# Nanobody variants against a DUF4258 domain-containing protein

Target, a DUF4258 domain-containing protein from Thermaceae: MAGGEEPFDFSTSQIHAWEVERIRQAFRQGRYSIEKHAFRRMMERGIRPNEVRDVVMNGAAVSKDLPGNPRDRRPGINFERTLEDDRRVRVKVSWREGYFVVTTHEVSG

Starting nanobody, numbered sequentially along the chain: DVQLVESGGGLVQPGGSLRLSCAASGRTFSNYVMGWFRQAPGKAREFVVAIISDGDTFDAVSLEGRFTISRDNAKNTVYLQINSLRPEDTAVYYCASLRDSITFKFGQEPGYAYWGQGTLVTVSS

Modelled complex:
């Protein structure tokens, strides 16, 4: 059971199904934001906002970043999907002041 | 300041199509992200679709591809093409421009800074 208002269980790196479902329900309803710097990087790499949503909705939750990471990585859950053009896109969803926020993304292919 | 004026609403039959327009004036239009929202009677205003200055779009999941947004930067105008109209599409449709912020909320009212007055679409059999 998750405690309090935080939508992530940061006591473990295991990804719970309820964490993913909370994120996906929010994305289904458009209740998320994209950090300005993440958006600029998306545009530079040709990643469309609808593709970001597709990665979260239809991709796999592949890892959870915990607080206190010495590399200054934001806590959250990473989602990954290989798109039809074979790009492998990874998107991190974090929680910030009451909103799910896309804070980083990676592309390989 | 940006001023937004919607037009093209009216009474249509189910299965019909309608094209809404949103004329923008004021600041330079070409750098804005523009969106359409709608508010059905007795309901909260909901996101429909947005278009970025480069023509990329961001759609509400629930709308089944019946809504197509486009923009003409030379005319400072955004268009919403609505096809296969249904009675549940009856609503006031609003055009809005995205708030410049450290986070962008493409699918939510608080993400938008300037709003038009709306244009009514009524779909009745």
């Amino acid at each position: 059971m998750a405690g309090g208002e935080e939508p992530f269980d940061f006591s473990t790196s295991q990804i719970h199904a309820w964490e993913v479902e909370r994120i996906r329900q929010a994305f289904r309803q458009g209740r998320y934001s994209i950090e300005k710097h993440a958006f600029r990087r998306m545009m530079e790499r040709g990643i469309r906002p609808n593709e970001v949503r597709d990665v979260v909705m239809n991709g796999a939750a592949v890892s959870k970043d915990l607080p206190g990471n010495p590399r200054d990585r934001r806590p959250g859950i990473n989602f990954e999907r290989t798109l039809e053009d074979d790009r492998r896109v990874r998107v991190k969803v974090s929680w910030r002041e009451g909103y799910f926020v896309v804070t980083t993304h990676e592309v390989s292919g | 300041d940006v001023q937004l004026v919607e037009s093209g609403g009216g009474l249509v039959q189910p299965g019909g199509s309608l094209r809404l327009s949103c004329a923008a004036s004021g600041r330079t239009f070409s750098n804005y992200v523009m969106g359409w929202f709608r508010q059905a009677p007795g309901k909260a205003r909901e996101f429909v679709v947005a278009i970025i200055s480069d023509g990329d779009t961001f759609d509400a999941v629930s709308l089944e591809g019946r809504f197509t947004i486009s923009r003409d930067n030379a005319k400072n105008t955004v268009y919403l093409q609505i096809n296969s109209l249904r009675p549940e599409d009856t609503a006031v449709y609003y055009c809005a421009s995205l708030r410049d912020s450290i986070t962008f909320k493409f699918g939510q009212e608080p993400g938008y800074a300037y709003w038009g007055q709306g244009t009514l679409v009524t779909v009745s059999s």

All structures and outcomes here are computed rather than measured, so real binding may differ.

## Variant 1

Q: The starting design is the first reference. What is the predicted net effect on binding of editing it with Phe106Asp?

A: A large net loss, so the reference stands. Phe106, in the nanobody's CDR3 loop, rests against the target's Ile34 and Phe39. The variant has no reliable pose, probably because a charged carboxylate suits this nonpolar patch poorly.

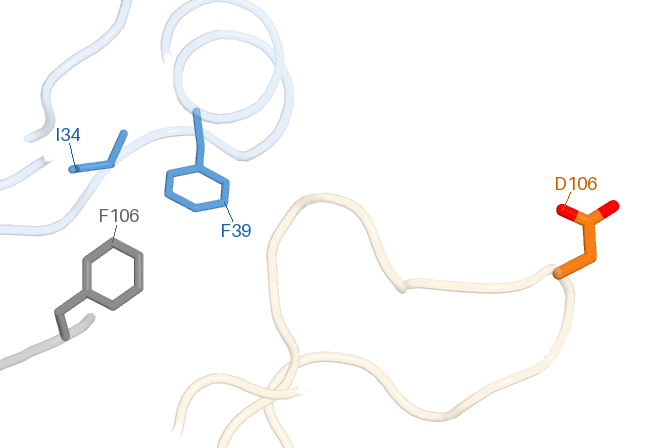
Phe106Asp on the reference pose near Ile34 and Phe39, with the old side chain gray, the new one orange and target residues blue. Only one of the repeated predictions is pictured each time, with dashes for its possible hydrogen bonds; the text counts only contacts that most of the models share.

## Variant 2

Q: Consider Phe58Thr with Asp59Gln, in CDR2. Are they predicted to raise, lower or preserve binding?

A: They lower it sharply and are dropped. Phe58 lies against the target's Tyr32 and Pro49, while Asp59 has a backbone hydrogen bond with target Arg53. No dependable pose emerges. Losing the ring or the negative charge could each be responsible.

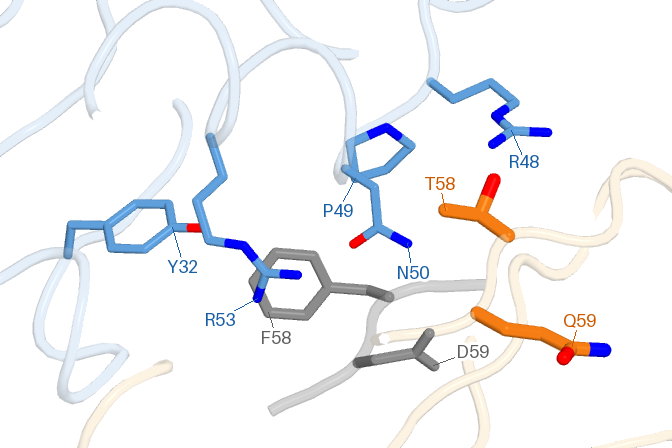
Phe58Thr and Asp59Gln on the reference pose, near target Tyr32, Pro49 and Arg53.

## Variant 3

Q: Is predicted complex formation favoured or disfavoured by Ile52Leu with Phe58Glu?

A: Strongly disfavoured, so neither is kept. In CDR2, Ile52 fits against the target's Phe39, Met43 and Pro49, and Phe58 covers Tyr32 and Pro49. The variant's placement is uncertain. Glutamate brings charge to a largely nonpolar surface, although leucine's different branching may also matter.

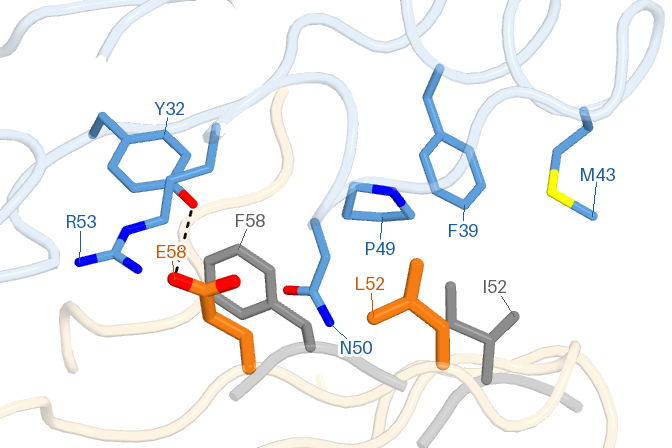
Ile52Leu and Phe58Glu near target Tyr32, Phe39, Met43 and Pro49.

## Variant 4

Q: Does Ile102Val help or harm predicted binding?

A: Neither, really, and the reference stays. Both residues at this CDR3 position form a backbone-to-backbone hydrogen bond with the target's Lys36. Valine keeps isoleucine's branched, nonpolar character, and the missing carbon appears dispensable.

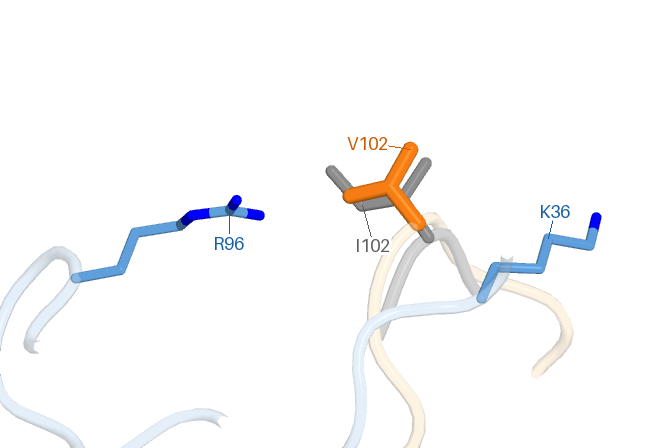
Ile102Val near target Lys36 and Arg96.

## Variant 5

Q: What happens to predicted binding with Phe58Leu and Ser101Asn?

A: It likely goes far down, and both are discarded. Ser101 in CDR3 only grazes the target's Lys36, whereas Phe58 sits against Tyr32 and Pro49. The variant cannot be placed confidently. Position 58 may need an aromatic ring, though each replacement so far comes with a second edit.

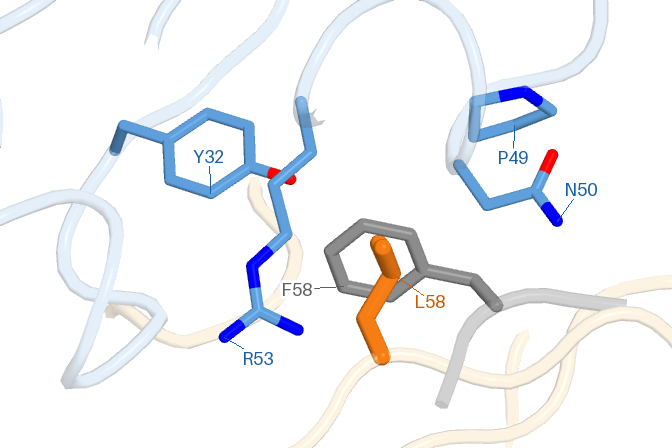
Phe58Leu near target Tyr32 and Pro49.

## Variant 6

Q: Would Asp100Gly with Ile102Thr be worth keeping for binding?

A: No, predicted binding declines. Both CDR3 residues engage the target's Lys36 in the reference, Asp100 by a salt bridge and Ile102 through the backbone. The variant lacks a trustworthy pose. Glycine cannot form that bridge and may loosen the loop, but threonine's added polarity could contribute too.

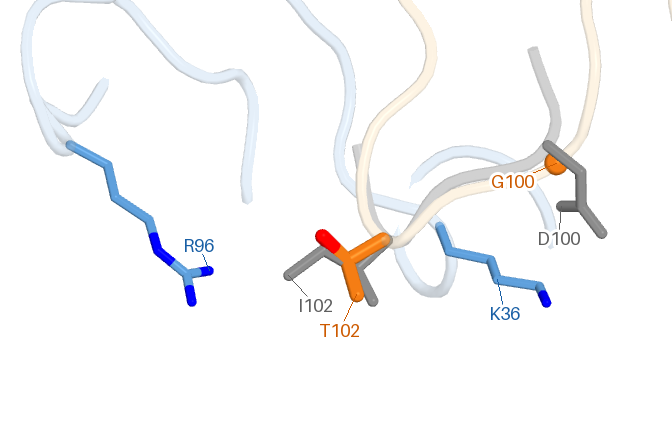
Asp100Gly and Ile102Thr near target Lys36 and Arg96.

## Variant 7

Q: What net effect on binding is predicted for Lys105Phe with Gln108Ile?

A: A net loss, leaving the reference unchanged. In CDR3, Lys105 lies along the target's Ser33 and Tyr99, while Gln108 touches Arg31 and hydrogen-bonds to the Tyr32 backbone. The new pose is unresolved. Two hydrophobic side chains may be a poor match for this partly polar surface.

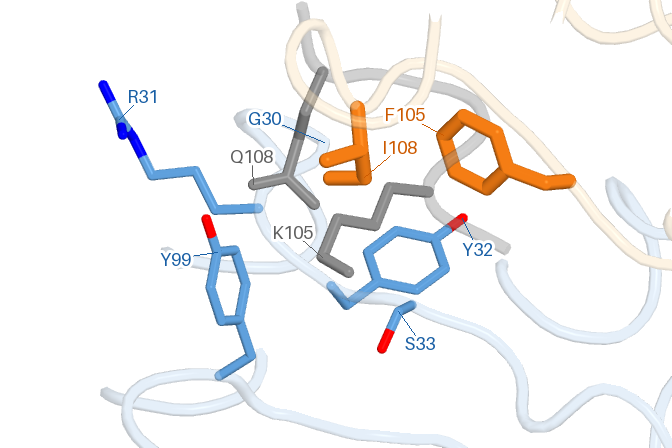
Lys105Phe and Gln108Ile on the reference pose, near target Arg31, Tyr32, Ser33 and Tyr99.

## Variant 8

Q: Consider Phe58Tyr with Phe104Tyr. Are they expected to raise, lower or preserve binding?

A: They raise it, and this becomes the reference. Tyr58 keeps the packing against the target's Tyr32 and Pro49, adds packing against Arg53, and hydrogen-bonds to Tyr32 and Arg53. Tyr104 in CDR3, like the phenylalanine before it, pairs with the target's Ile34 backbone and rests on Lys36 and Phe39. The nanobody's Phe106 also reaches target Pro49. Adding a hydroxyl to the ring at 58 is a plausible explanation, but neither edit is tested alone.

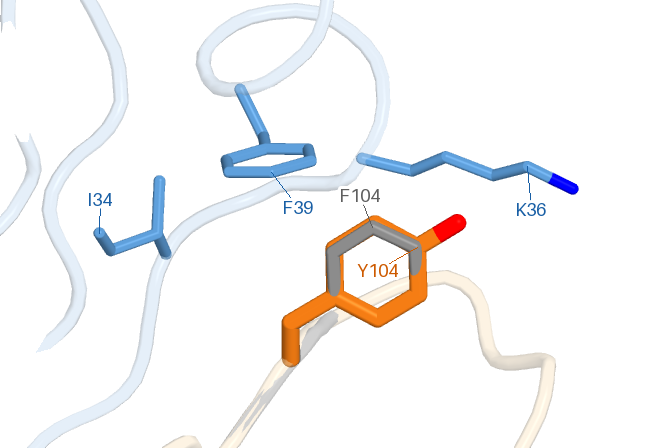
Phe104Tyr near target Ile34, Lys36 and Phe39.

## Variant 9

Q: Does Asp54Asn favour or disfavour complex formation in the prediction?

A: It favours it, giving a new reference. In the previous one, Asp54 in CDR2 has no consistent target contact, whereas Asn54 settles against the target's Met43. A neutral amide is probably easier than a carboxylate to accommodate beside methionine.

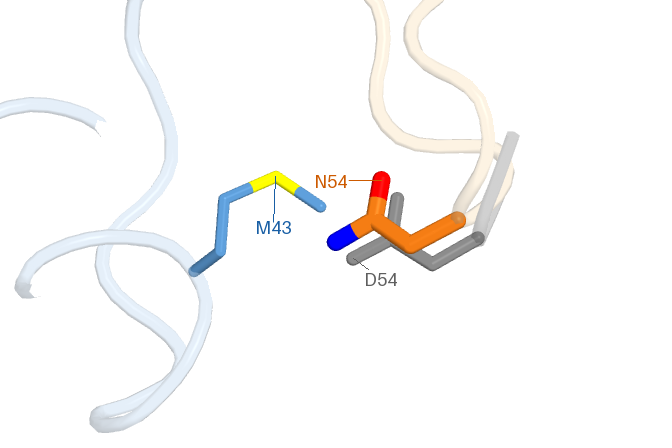
Asp54Asn beside target Met43.

## Variant 10

Q: Is Thr103Asp predicted to help or harm binding?

A: It harms it greatly and is not adopted here. Thr103 in CDR3 leans on the target's Glu35, and the variant yields no reliable pose. With the loops as they are in this reference, aspartate may sit too near that like charge.

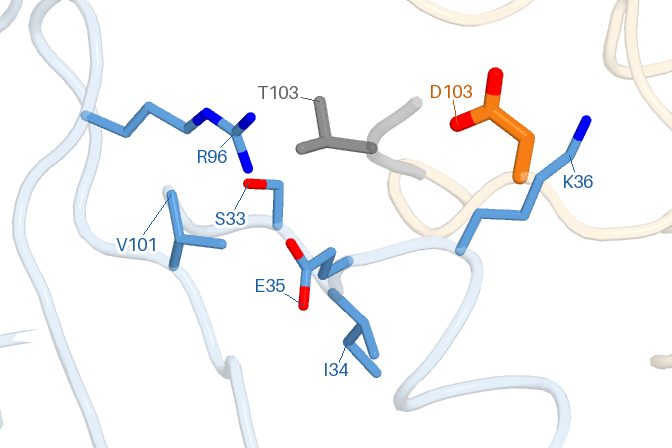
Thr103Asp on the reference pose, near target Glu35, Lys36 and Arg96.

## Variant 11

Q: What is expected of binding with Ser101Glu and Lys105Trp?

A: It likely falls steeply, so the reference holds. Glu101, like serine, only brushes the target's Lys36. Trp105 keeps lysine's contacts with target Ser33 and Tyr99 and adds Arg31 and Tyr32. However, the nanobody's Asp59 loses its hydrogen bond to target Asn50 and its salt bridge to Arg53, and its Thr103 leaves target Glu35. The bulky ring may shift the nanobody, though Glu101 cannot be ruled out.

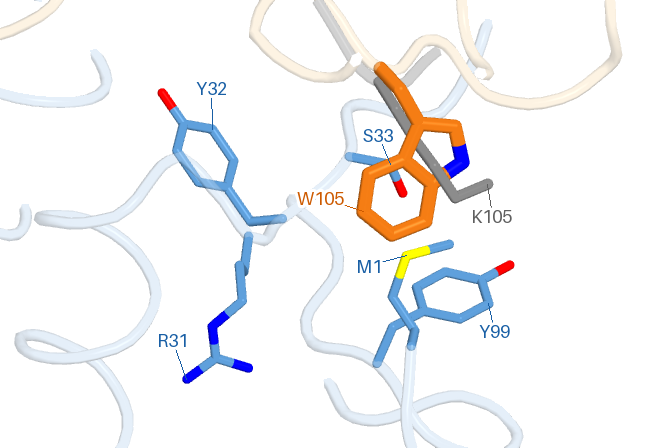
Lys105Trp near target Arg31, Tyr32, Ser33 and Tyr99.

## Variant 12

Q: Would Ile102Val with Phe106Ile be worth adopting for binding?

A: Not especially, as predicted binding barely changes. Val102 preserves the backbone bond to the target's Lys36. Ile106 still touches target Phe39 but gives up Ile34 and Pro49. Meanwhile the nanobody's Val33, in CDR1, meets target Phe39, and its Gln108 hydrogen-bonds to the target's Gln29 backbone, perhaps compensating. Position 106 seems to need a nonpolar side chain more than a ring.

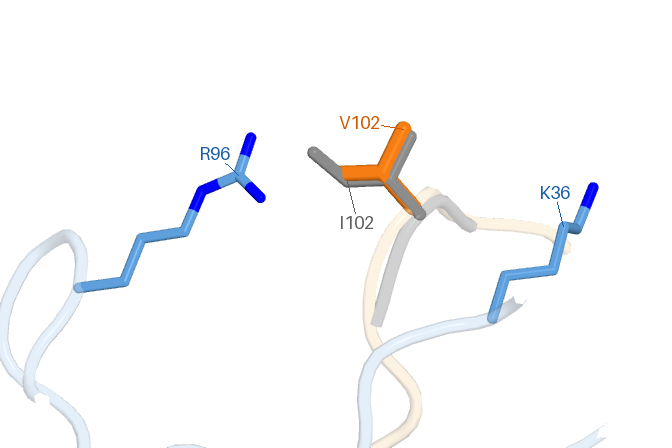
Ile102Val near target Lys36 and Arg96.

## Variant 13

Q: What is the modelled net effect of Ser53Pro on binding?

A: Essentially none, so the reference remains. Ser53 in CDR2 scarcely reaches the target's Met43. Proline packs against both Met43 and Phe39, and the nanobody's Val33 also meets target Phe39. These extra nonpolar contacts bring no evident gain.

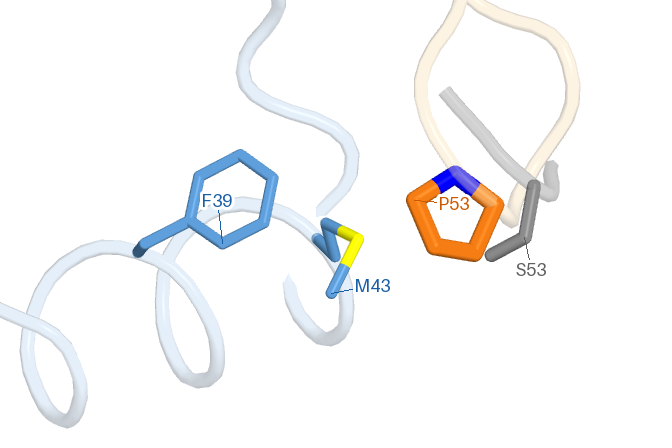
Ser53Pro beside target Phe39 and Met43.

## Variant 14

Q: Consider Ser53Pro with Thr103Asp. Do they raise, lower or preserve predicted binding?

A: They raise it, and both enter the reference. Pro53 rests on the target's Met43, which serine only grazes, and Asp103 trades threonine's contact with target Glu35 for a salt bridge to Arg96. The nanobody's Val33 gains target Phe39, while its Lys105 loses Ser33. Separately, on the same reference, proline is neutral and aspartate very harmful, so the gain belongs to the pair. Rigid proline may support a pose in which aspartate reaches the arginine.

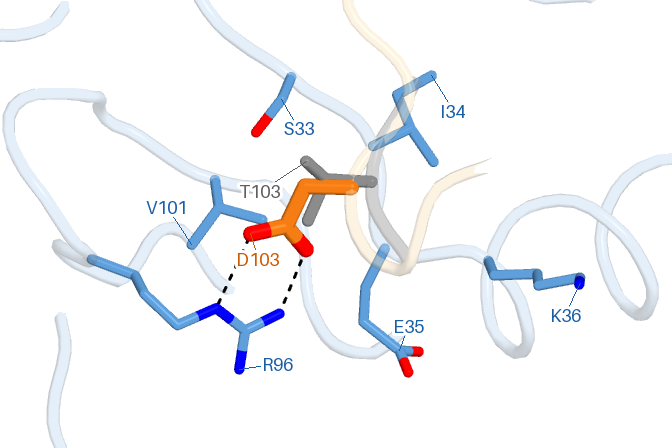
Thr103Asp near target Glu35, Lys36 and Arg96.

## Variant 15

Q: Is modelled complex formation favoured or disfavoured by Pro53Val?

A: Heavily disfavoured, so proline stays. Valine loses proline's hold on the target's Met43, and the nanobody's distant Gln108 loses its packing and hydrogen bond with target Gly30. With Asp103 present, both serine and valine fare badly at 53, suggesting that proline's backbone constraint matters more than nonpolar character alone.

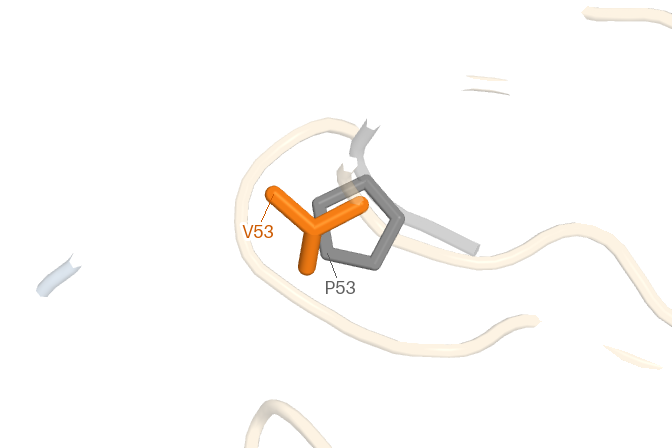
Pro53Val with the reference laid onto the variant's pose, and no target residue close enough to draw.

## Variant 16

Q: Do Asp59Ser and Tyr104Met together help or harm predicted binding?

A: They harm it badly and are rejected. Ser59 keeps the backbone hydrogen bond with the target's Arg53 but loses the salt bridge and the bond to Asn50. Met104 retains the backbone pairing with target Ile34 and the packing on Phe39, but not on Lys36. New contacts from the nanobody's Glu64 (a salt bridge to target Arg53) and Lys105 (to target Ser33) apparently cannot compensate. Either edit could drive the loss.

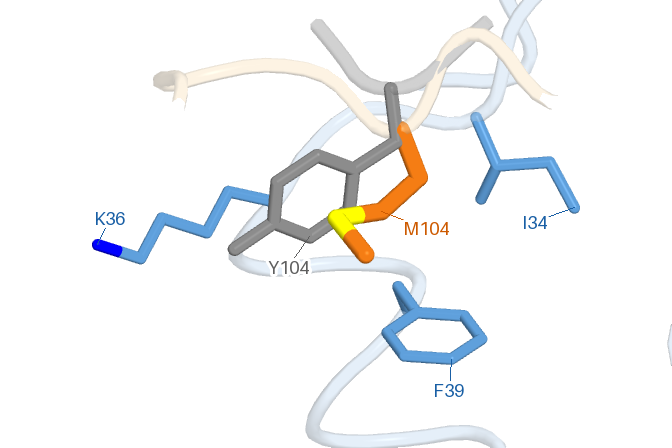
Tyr104Met near target Ile34, Lys36 and Phe39.

## Variant 17

Q: What happens to computed binding with Ile102Ser and Tyr104Asp?

A: It likely drops a long way, and neither is retained. The original residues pair with the target's backbone at Lys36 and Ile34, and Tyr104 covers Lys36 and Phe39. No convincing pose remains. Small polar side chains may fail to support this stretch, especially a charge facing target Phe39.

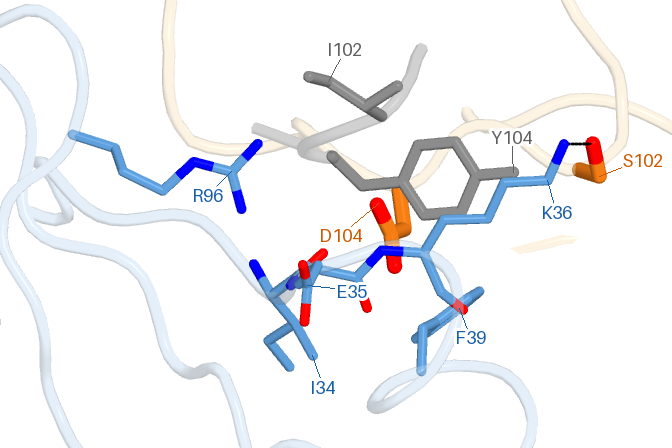
Ile102Ser and Tyr104Asp near target Ile34, Lys36 and Phe39.

## Variant 18

Q: Would Asp56Glu with Gly107Thr be worth keeping for binding?

A: No, predicted binding declines severely. Asp56 in CDR2 lies against the target's Arg48, and Gly107 in CDR3 just skims target Gly30. The variant's pose is uncertain, and these contacts do not explain the loss. Glutamate may be too long, or the loop may need glycine's flexibility.

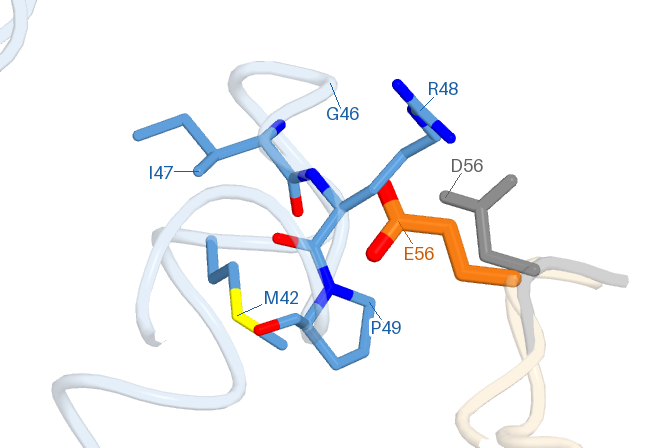
Asp56Glu on the reference pose, near target Arg48 and Pro49.

## The resulting design

Variant 14 is the best overall, with a confidently modelled interface and far better predicted binding than the start. It carries Ser53Pro, Asp54Asn, Phe58Tyr, Thr103Asp and Phe104Tyr.

Final sequence: DVQLVESGGGLVQPGGSLRLSCAASGRTFSNYVMGWFRQAPGKAREFVVAIIPNGDTYDAVSLEGRFTISRDNAKNTVYLQINSLRPEDTAVYYCASLRDSIDYKFGQEPGYAYWGQGTLVTVSS

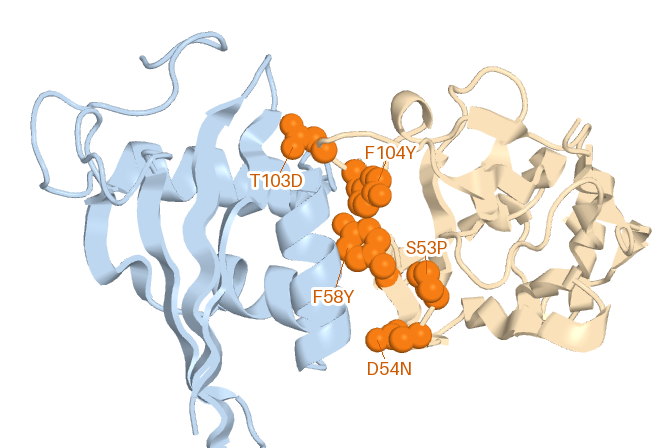
The final complex, with the target pale blue, the nanobody pale orange and its changed side chains as orange spheres.

## What this target wants

The predictions favour nonpolar cover for the target's Ile34, Phe39, Met43 and Pro49, supplied by the nanobody's Val33, Ile52, Pro53, Tyr104 and Phe106. Isoleucine also appears tolerated at 106. The nanobody's 102 and 104 pair with the target backbone, with isoleucine or valine suiting 102 and an aromatic ring suiting 104. Its position 58 does best with tyrosine, which both packs against and hydrogen-bonds to target Tyr32.

Around this patch, the predictions favour acids facing basic target residues: Asp59 with Arg53, Asp100 with Lys36, and Asp103 with Arg96, the last only alongside the nanobody's Pro53. They also favour neutral asparagine at 54 and retaining Gln108, which hydrogen-bonds to target Gly30, Tyr32 and Tyr99.

They disfavour charge on the nonpolar patch, most clearly at 106. Removing the rings at 58 or 104, removing the acids at 59 or 100, and placing aromatics at 105 also look best avoided, although that evidence comes from paired edits.